# Design review: a minibinder against an Actinomycetes response regulator

The target was a response regulator from Actinomycetes.

Target sequence: MTAAVLVLIVEDESVFAQAHAQYVERTAGFEVAAVVRTVQEAMRALRADDTIALVLLDMNLPDAHGLAVLQQLRASGRGCDVIAVTAARDVEVVRQAVTQGVFAYLLKPFTYASFRAKLQHYGEYRGTLEETPGCGAGRRR

Starting binder sequence: SPSEFVSEMLEFLEDVRDILKEKGELEEVIDELIDKGMEEVKKLSKNPEEVNKVMQRVLEEIKEEIRKHRRRRREAEQ

A model of the two together, with the target as the first chain:
């Protein structure tokens, strides 16, 4: 049995974050590493745990735009992947997230089926990278 | 399918209700918002974009009421 993909959830409303955490825990091969509410907390969690592989990042956060997390991740050279979560089809936010190389994006509200499909695709992508290094590319929806 | 989308949106609202109950934050006004939201979603089951709009509105309203409850609780503790 391979090790679970560890997921950081970044979402400012703890009730919704817990609902999404339950979705992660229901998805085979995935576990929640932490739930945080701000960009500052997200960066602290990522510095404290280099085994976090995937970030579910709400793009609308109280202390900054979620793009700040993406920019800081890319500047740091940290190799974790991001699924961007946004409440609306804000074309500019989606375009900027794609430019920063997110694995995928989800429009809120989303179904468990849609969520599970994104995580399963990520798991397959990650497995392919482990077997055939160099076959990684950014994904759009 | 549209019917699966609606079913999952209703389940998500129930999940939110259950979590609020666990945290002791399920105020009557929030419970009523959830019930009314579920009714609206059921009526619009043939129109996924309208269901999506209703869900976005209901979840924002729930979020606002949670914040109000927490603020009142903090003020009472002072």
């Amino acid at each position: 049995m391979t090790a679970a993909v560890l997921v950081l959830i970044v979402e400012d409303e703890s009730v919704f974050a817990q609902a999404h955490a339950q979705y992660v825990e229901r998805t085979a091969g995935f576990e929640v590493a932490a739930v945080v509410r701000t960009v500052q907390e997200a960066m602290r969690a990522l510095r404290a745990d280099d085994t976090i592989a995937l970030v579910l990042l709400d793009m609308n956060l109280p202390d900054a735009h979620g793009l700040a997390v993406l920019q800081q991740l890319r500047a740091s050279g940290r190799g974790c992947d991001v699924i961007a979560v946004t409440a609306a089809r804000d074309v500019e936010v989606v375009r900027q997230a794609v430019t920063q190389g997110v694995f995928a994006y989800l429009l809120k509200p989303f179904t468990y089926a849609s969520f599970r499909a994104k995580l399963q695709h990520y798991g397959e992508y990650r497995g392919t990278l482990e077997e055939t290094p160099g076959c990684g590319a950014g994904r759009r929806r | 399918s549209p019917s699966e989308f609606v079913s999952e949106m209703l389940e998500f609202l129930e999940d939110v209700r259950d979590i609020l109950k666990e945290k002791g934050e399920l105020e009557e006004v929030i419970d009523e918002l959830i019930d009314k939201g579920m009714e609206e979603v059921k009526k619009l089951s043939k129109n996924p974009e309208e269901v999506n709009k209703v869900m976005q509105r209901v979840l924002e309203e729930i979020k606002e009421e949670i914040r109000k409850h927490r603020r009142r609780r903090r003020e009472a503790e002072q």

All structures and binding outcomes described here were computed, and none was measured.

## Around the target's Lys108 to Tyr112

The binder with Gln56Arg was predicted to be a comparable hit to the starting design, which remained the incumbent. In the binder's third helix, Gln56 had hydrogen-bonded to the backbone of target Ala87 and Lys108 and rested against Pro109. Arginine only grazed these residues, which suggests the glutamine's bonds contributed little.

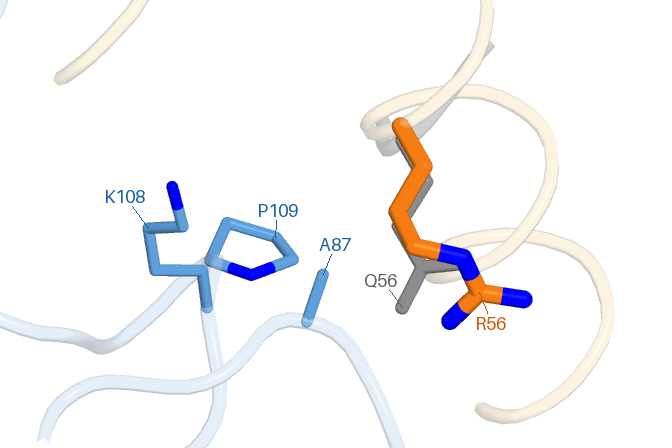
Gln56Arg near target Ala87, Lys108 and Pro109, with the old side chain in gray, the new one in orange and target residues in blue. Each close-up shows one of several predicted models, with close polar atoms joined by dashes; the text follows the consensus of the predictions, so the two can differ.

With Glu8Arg in the first helix, the binder was predicted to bind far more loosely, and the edit was dropped. Glu8 had lain against target Thr111 and Tyr112 and hydrogen-bonded to the Tyr112 backbone. The variant could not be placed reliably on the target. A long, positive side chain may be a poor match for the backbone amides at the start of this target helix.

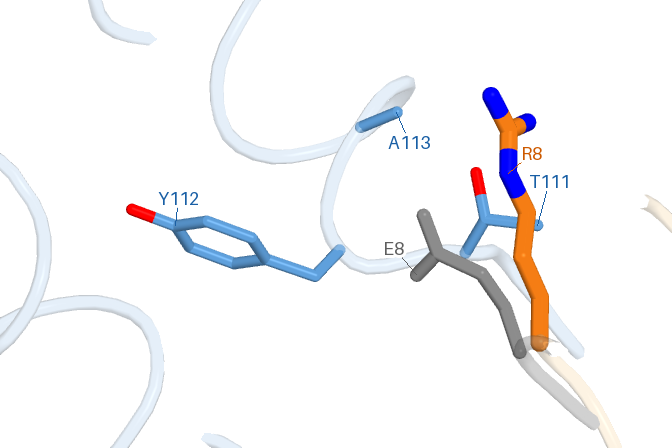
Glu8Arg, laid onto the earlier design's pose, beside target Thr111, Tyr112 and Ala113.

Phe5Tyr raised the predicted affinity and became the incumbent. Both rings, near the start of the binder's first helix, sat against target Thr111. The contacts did not explain the gain, although a hydroxyl might suit a partly exposed ring.

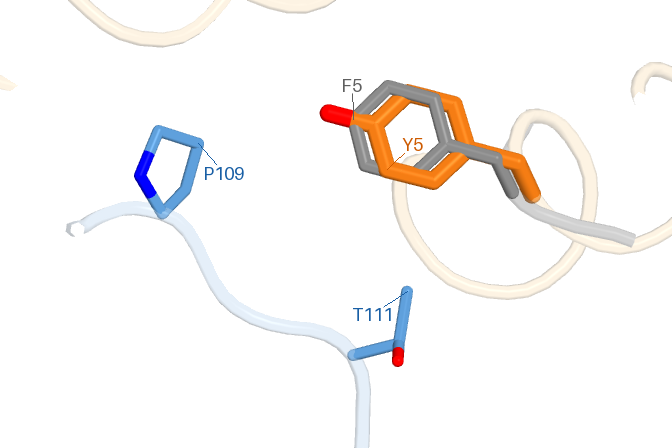
Phe5Tyr beside target Pro109 and Thr111.

## The target helix from Val15 to Tyr23

Variant Asp15Leu showed a gain in predicted affinity and was carried forward. Asp15, in the binder's first helix, had only brushed target Gln22 and Tyr23, whereas leucine settled against Ala19. A nonpolar side chain probably covered that small hydrophobic surface better than a carboxylate, which is costly to remove from water.

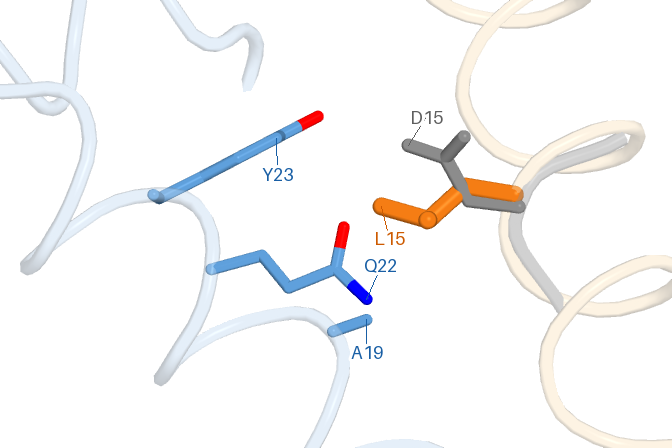
Asp15Leu with target Ala19, Gln22 and Tyr23.

The binder with Phe12Ser was a far weaker predicted hit than the incumbent and was rejected. One helical turn from Leu15, Phe12 had also covered target Ala19. Serine hydrogen-bonded to target Tyr23 instead, and target Pro109 lost its contact with binder Leu59 while gaining one with Gln56. The new bond apparently could not replace the ring's hydrophobic bulk.

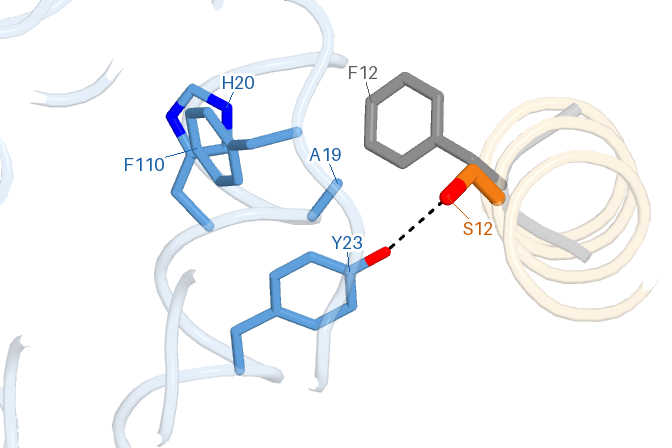
Phe12Ser among target Ala19, His20, Tyr23 and Phe110.

Once Glu25Asp was introduced, the modelled binding was looser, so Glu25 stayed. This binder loop residue had just reached target Val15. The shorter aspartate made no lasting contact, and binder Ile66 also lost touch with Val15. A shift in the loop may have disturbed the packing around that valine.

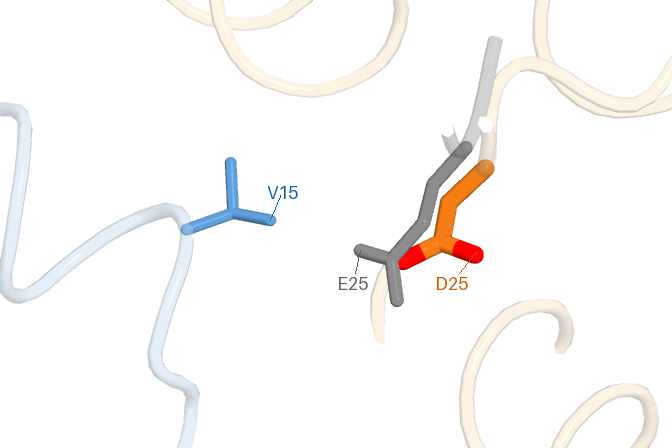
Glu25Asp near target Val15.

## The binder's third helix and the contacts around it

Asn52His raised the predicted affinity and joined Tyr5 and Leu15 in the incumbent. In the third helix, Asn52 had skimmed target Ala88, Lys108 and Pro109, while histidine lay against Pro109. Flat rings often pair well with proline, which may account for the gain. Elsewhere, binder Phe12 picked up target Tyr23 and binder Gln56 a hydrogen bond to the target's Ala87 backbone, so the benefit may have been partly indirect.

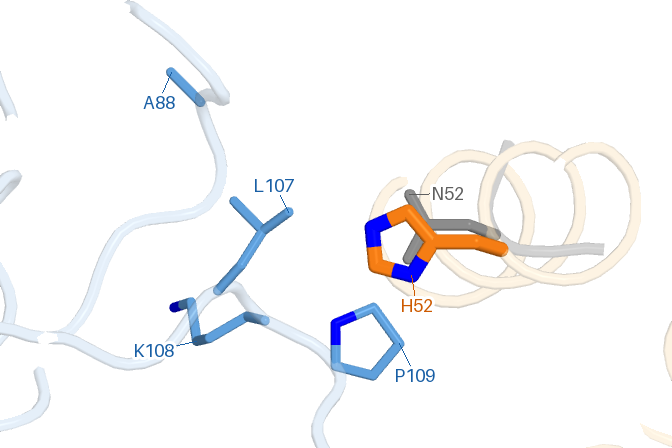
Asn52His with target Ala88, Leu107, Lys108 and Pro109.

Variant Glu64Arg gave no clear change in predicted affinity and was not kept. Neither side chain at this third-helix position engaged the target consistently, which probably explains why reversing the charge mattered so little.

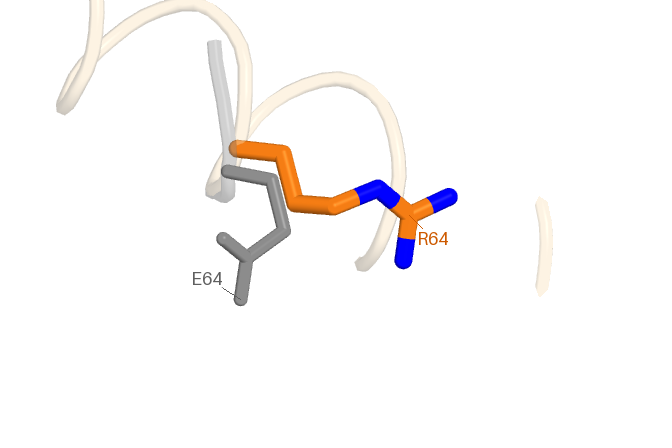
Glu64Arg, with no target residue close enough to be drawn.

The binder with Ile19Val was predicted to be a comparable hit, and the incumbent stood. From the first helix, Ile19 had spanned target Val15, Gln18 and Ala19. Valine kept Val15 and Gln18 but fell short of Ala19, perhaps harmlessly because binder Phe12 and Leu15 already covered it.

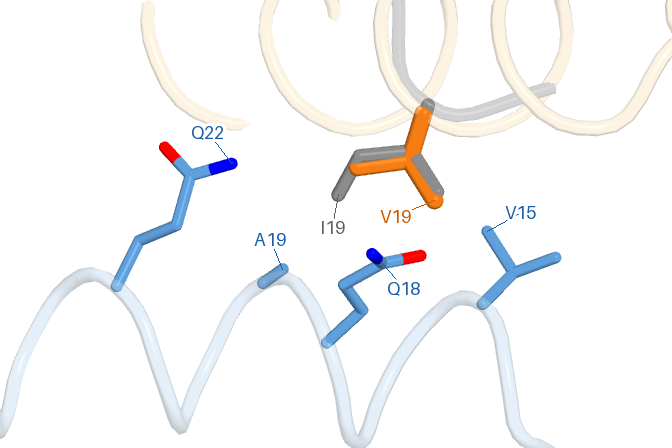
Ile19Val with target Val15, Gln18, Ala19 and Gln22.

With Ile66Val, the binder was expected to bind about as before, and Ile66 was retained. This third-helix isoleucine had leaned on target Glu13 and Val15, while valine made only glancing contact with Glu13. Its extra reach seemed dispensable.

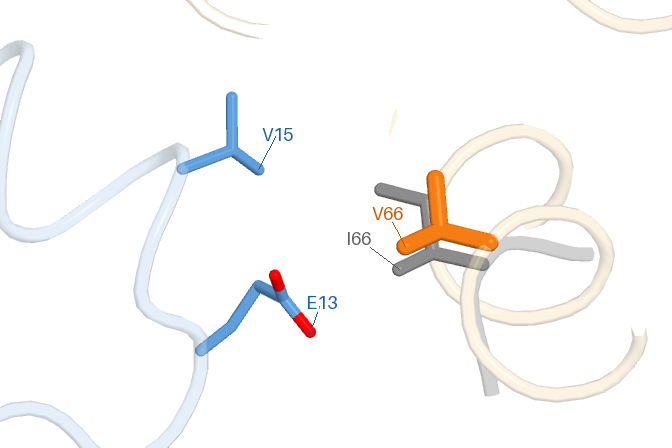
Ile66Val near target Glu13 and Val15.

Gln56Glu neither raised nor lowered the predicted affinity appreciably and was set aside. Hydrogen bonds to the backbone of target Ala87 and Lys108 gave way to one with the Ala88 backbone. Together with the arginine result, this suggested that binder position 56 accepts long polar side chains of either charge.

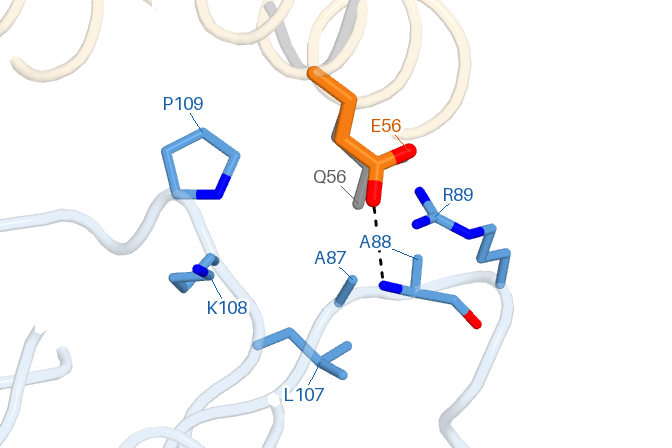
Gln56Glu near target Ala87, Ala88, Lys108 and Pro109.

## The edges near target Thr111 and Asp12

Variant Glu8Ile showed a large loss in predicted affinity and was discarded. Glu8 had contacted target Thr111 and the Tyr112 backbone, but with isoleucine no dependable binding arrangement emerged. Isoleucine branches right beside the backbone, and that shape may fit badly where the binder's helix meets the target.

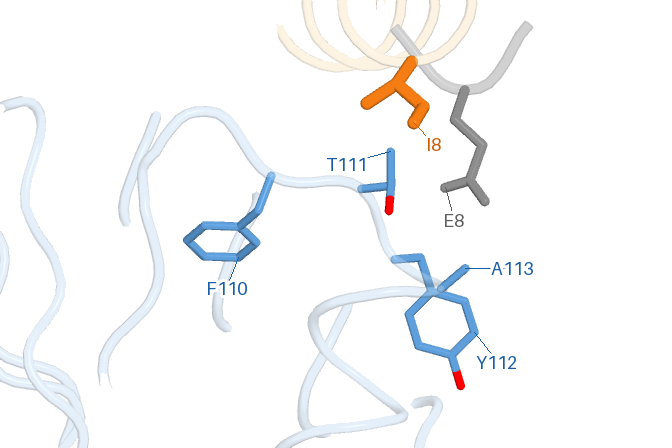
Glu8Ile with target Phe110, Thr111, Tyr112 and Ala113.

The binder with Arg67Lys was a comparable predicted hit, so Arg67 remained. From the third helix, arginine had formed a salt bridge with target Asp12, whereas lysine found no stable partner. The bridge seemed to add little, though lysine did preserve the positive charge near this acidic loop.

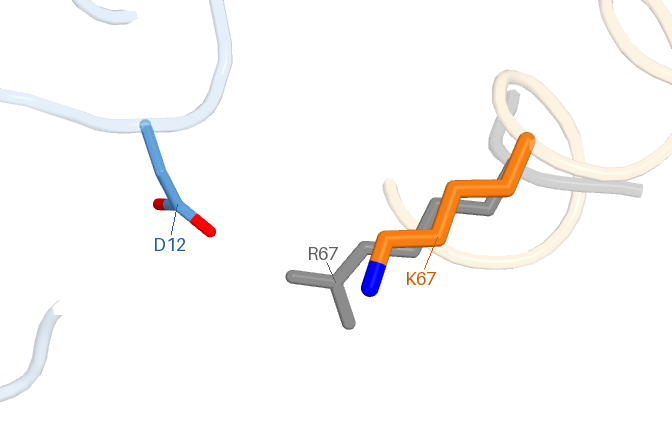
Arg67Lys near target Asp12.

With Lys63Leu, modelled binding stayed about the same, and the edit was not adopted. Both residues, in the third helix, rested against target Glu13 and Phe16, suggesting that lysine served mainly through its hydrocarbon stem. Other contacts were traded. Binder Met9 moved from target Pro109 to Phe110, binder Phe12 gained target Phe16 as Val16 lost it, binder Glu8 bonded to the target's Ala113 backbone, and binder Lys23 left target Val15.

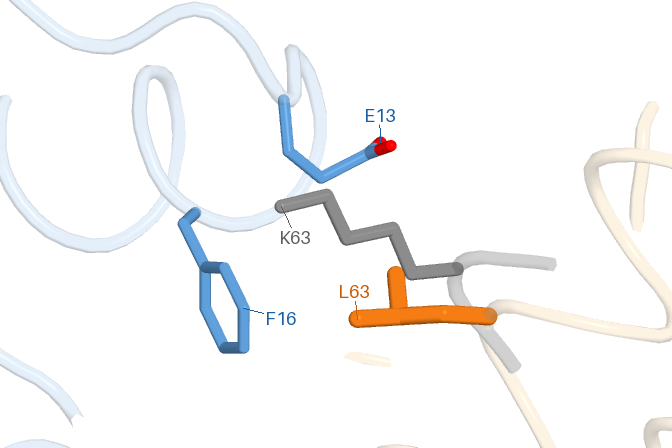
Lys63Leu beside target Glu13 and Phe16.

Glu8Gln left the predicted affinity essentially level, and the incumbent was unchanged. Glutamine stayed against target Thr111, added a hydrogen bond to it, and bonded to the backbone of Ala113 in place of Tyr112. Binder Leu15 also reached target Tyr23. A negative charge at position 8 therefore appeared unnecessary.

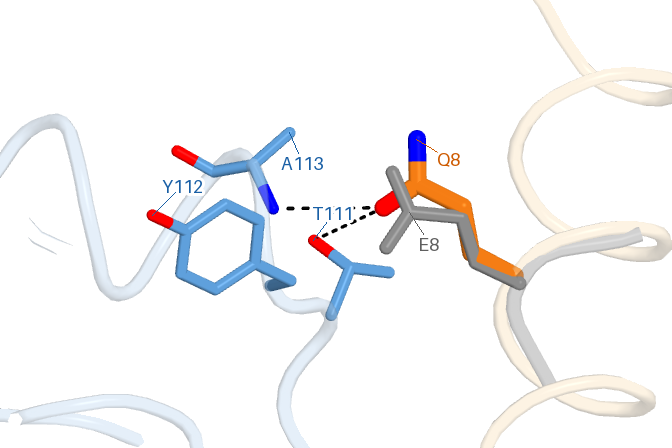
Glu8Gln with target Thr111, Tyr112 and Ala113.

Variant Glu8Leu produced no clear change in predicted affinity and was not carried forward. Leucine kept the contact with target Thr111 without the backbone hydrogen bond. Binder Met9 gained target Phe110 and binder Leu15 gained target Tyr23, while binder Ile66 lost target Glu13. Shape seems to explain position 8 better than polarity does: glutamate, glutamine and leucine are all of medium length and unbranched at the first side-chain carbon, unlike the branched isoleucine or the longer arginine.

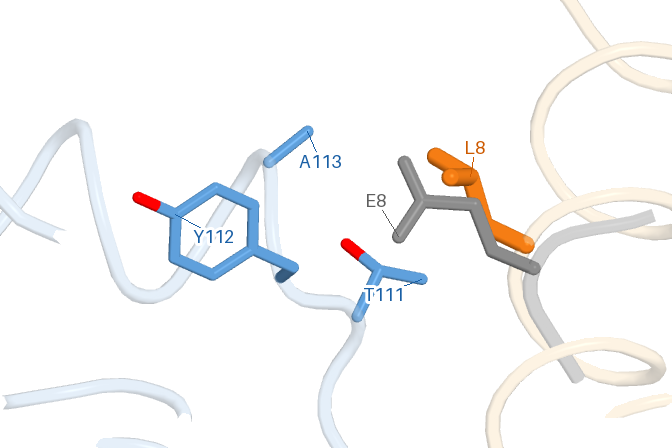
Glu8Leu with target Thr111, Tyr112 and Ala113.

## Along the target from Glu13 to Tyr23

The binder with Leu15Tyr was predicted to be a far weaker hit, and Leu15 was kept. Tyrosine preserved the contact with target Ala19 and added both packing and a hydrogen bond with Gln22, but binder Phe12 lost target Tyr23. Despite its added contacts, the larger ring may have crowded the site and unseated its neighbour.

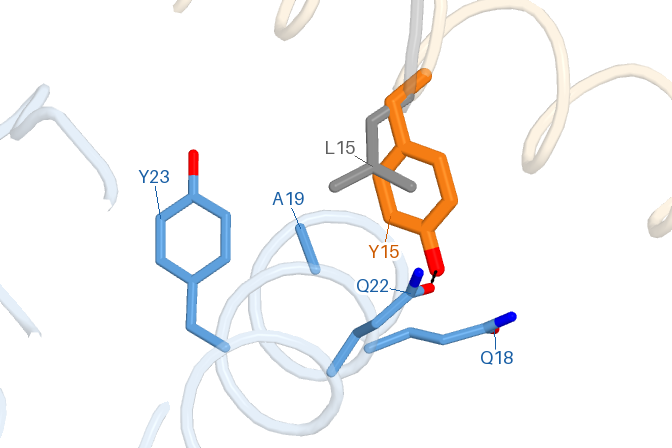
Leu15Tyr with target Gln18, Ala19, Gln22 and Tyr23.

With Arg70Leu, the binder was expected to bind more loosely, and the edit was rejected. Late in the third helix, Arg70 had made a salt bridge with target Glu13 and a hydrogen bond with Ser14. Leucine could form neither and had no persistent contact, and binder Lys23 lost target Val15. This polar edge seemed to need a polar partner.

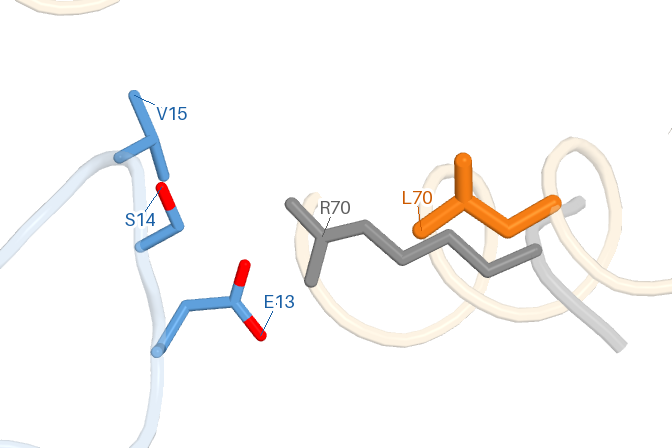
Arg70Leu near target Glu13, Ser14 and Val15.

Leu15Gly lowered the predicted affinity and was dropped. Glycine gave up the contact with target Ala19, and binder Phe12 again lost target Tyr23. Glycine also tends to destabilize helices. Since aspartate, tyrosine and glycine all trailed leucine, the site appeared to prefer a medium-sized nonpolar side chain.

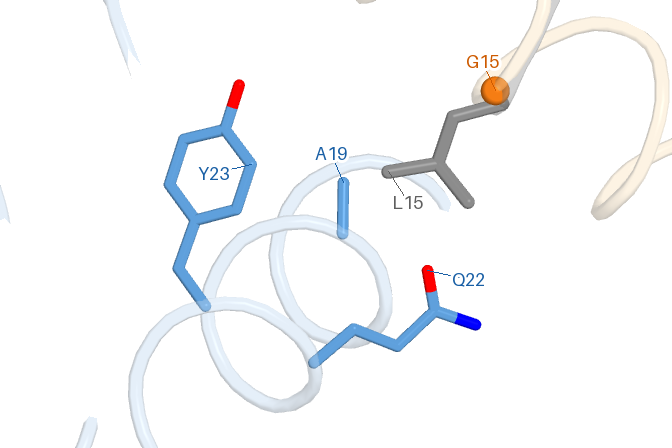
Leu15Gly near target Ala19, Gln22 and Tyr23.

## The interface as a whole

The best design was Phe5Tyr + Asp15Leu + Asn52His. It was predicted to bind far better than the starting design, with a confidently modelled interface.

Final binder sequence: SPSEYVSEMLEFLELVRDILKEKGELEEVIDELIDKGMEEVKKLSKNPEEVHKVMQRVLEEIKEEIRKHRRRRREAEQ

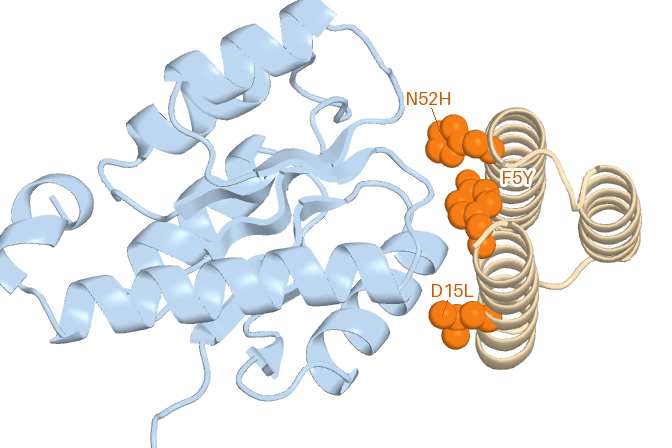
The final complex, with the target in pale blue, the binder in pale orange and the side chains that differ from the start as orange spheres.

The predictions favored hydrophobic cover over target Ala19 and Tyr23, supplied by a bulky ring at binder position 12 and leucine at 15. Around target Pro109 and Thr111, they favored histidine at binder position 52, tyrosine at 5, and glutamate, glutamine or leucine at 8. At the polar edge, they preferred binder Arg70 facing target Glu13 and Ser14, and glutamate over aspartate at loop position 25.

Binder Met9, Val16, Leu20, Met55 and Leu59 provided further nonpolar contact with target Val15, Phe16, Pro109 and Thr111, but were never edited, so their importance remained untested. Positions 19, 56, 63, 64, 66 and 67 tolerated the edits tried without a clear predicted benefit.

The predictions argued most strongly against arginine or isoleucine at position 8, serine at 12 and tyrosine at 15, and also against glycine or aspartate at 15 and leucine at 70. At positions 12 and 15, they favored a well-fitted hydrophobic side chain over one that added a hydrogen bond.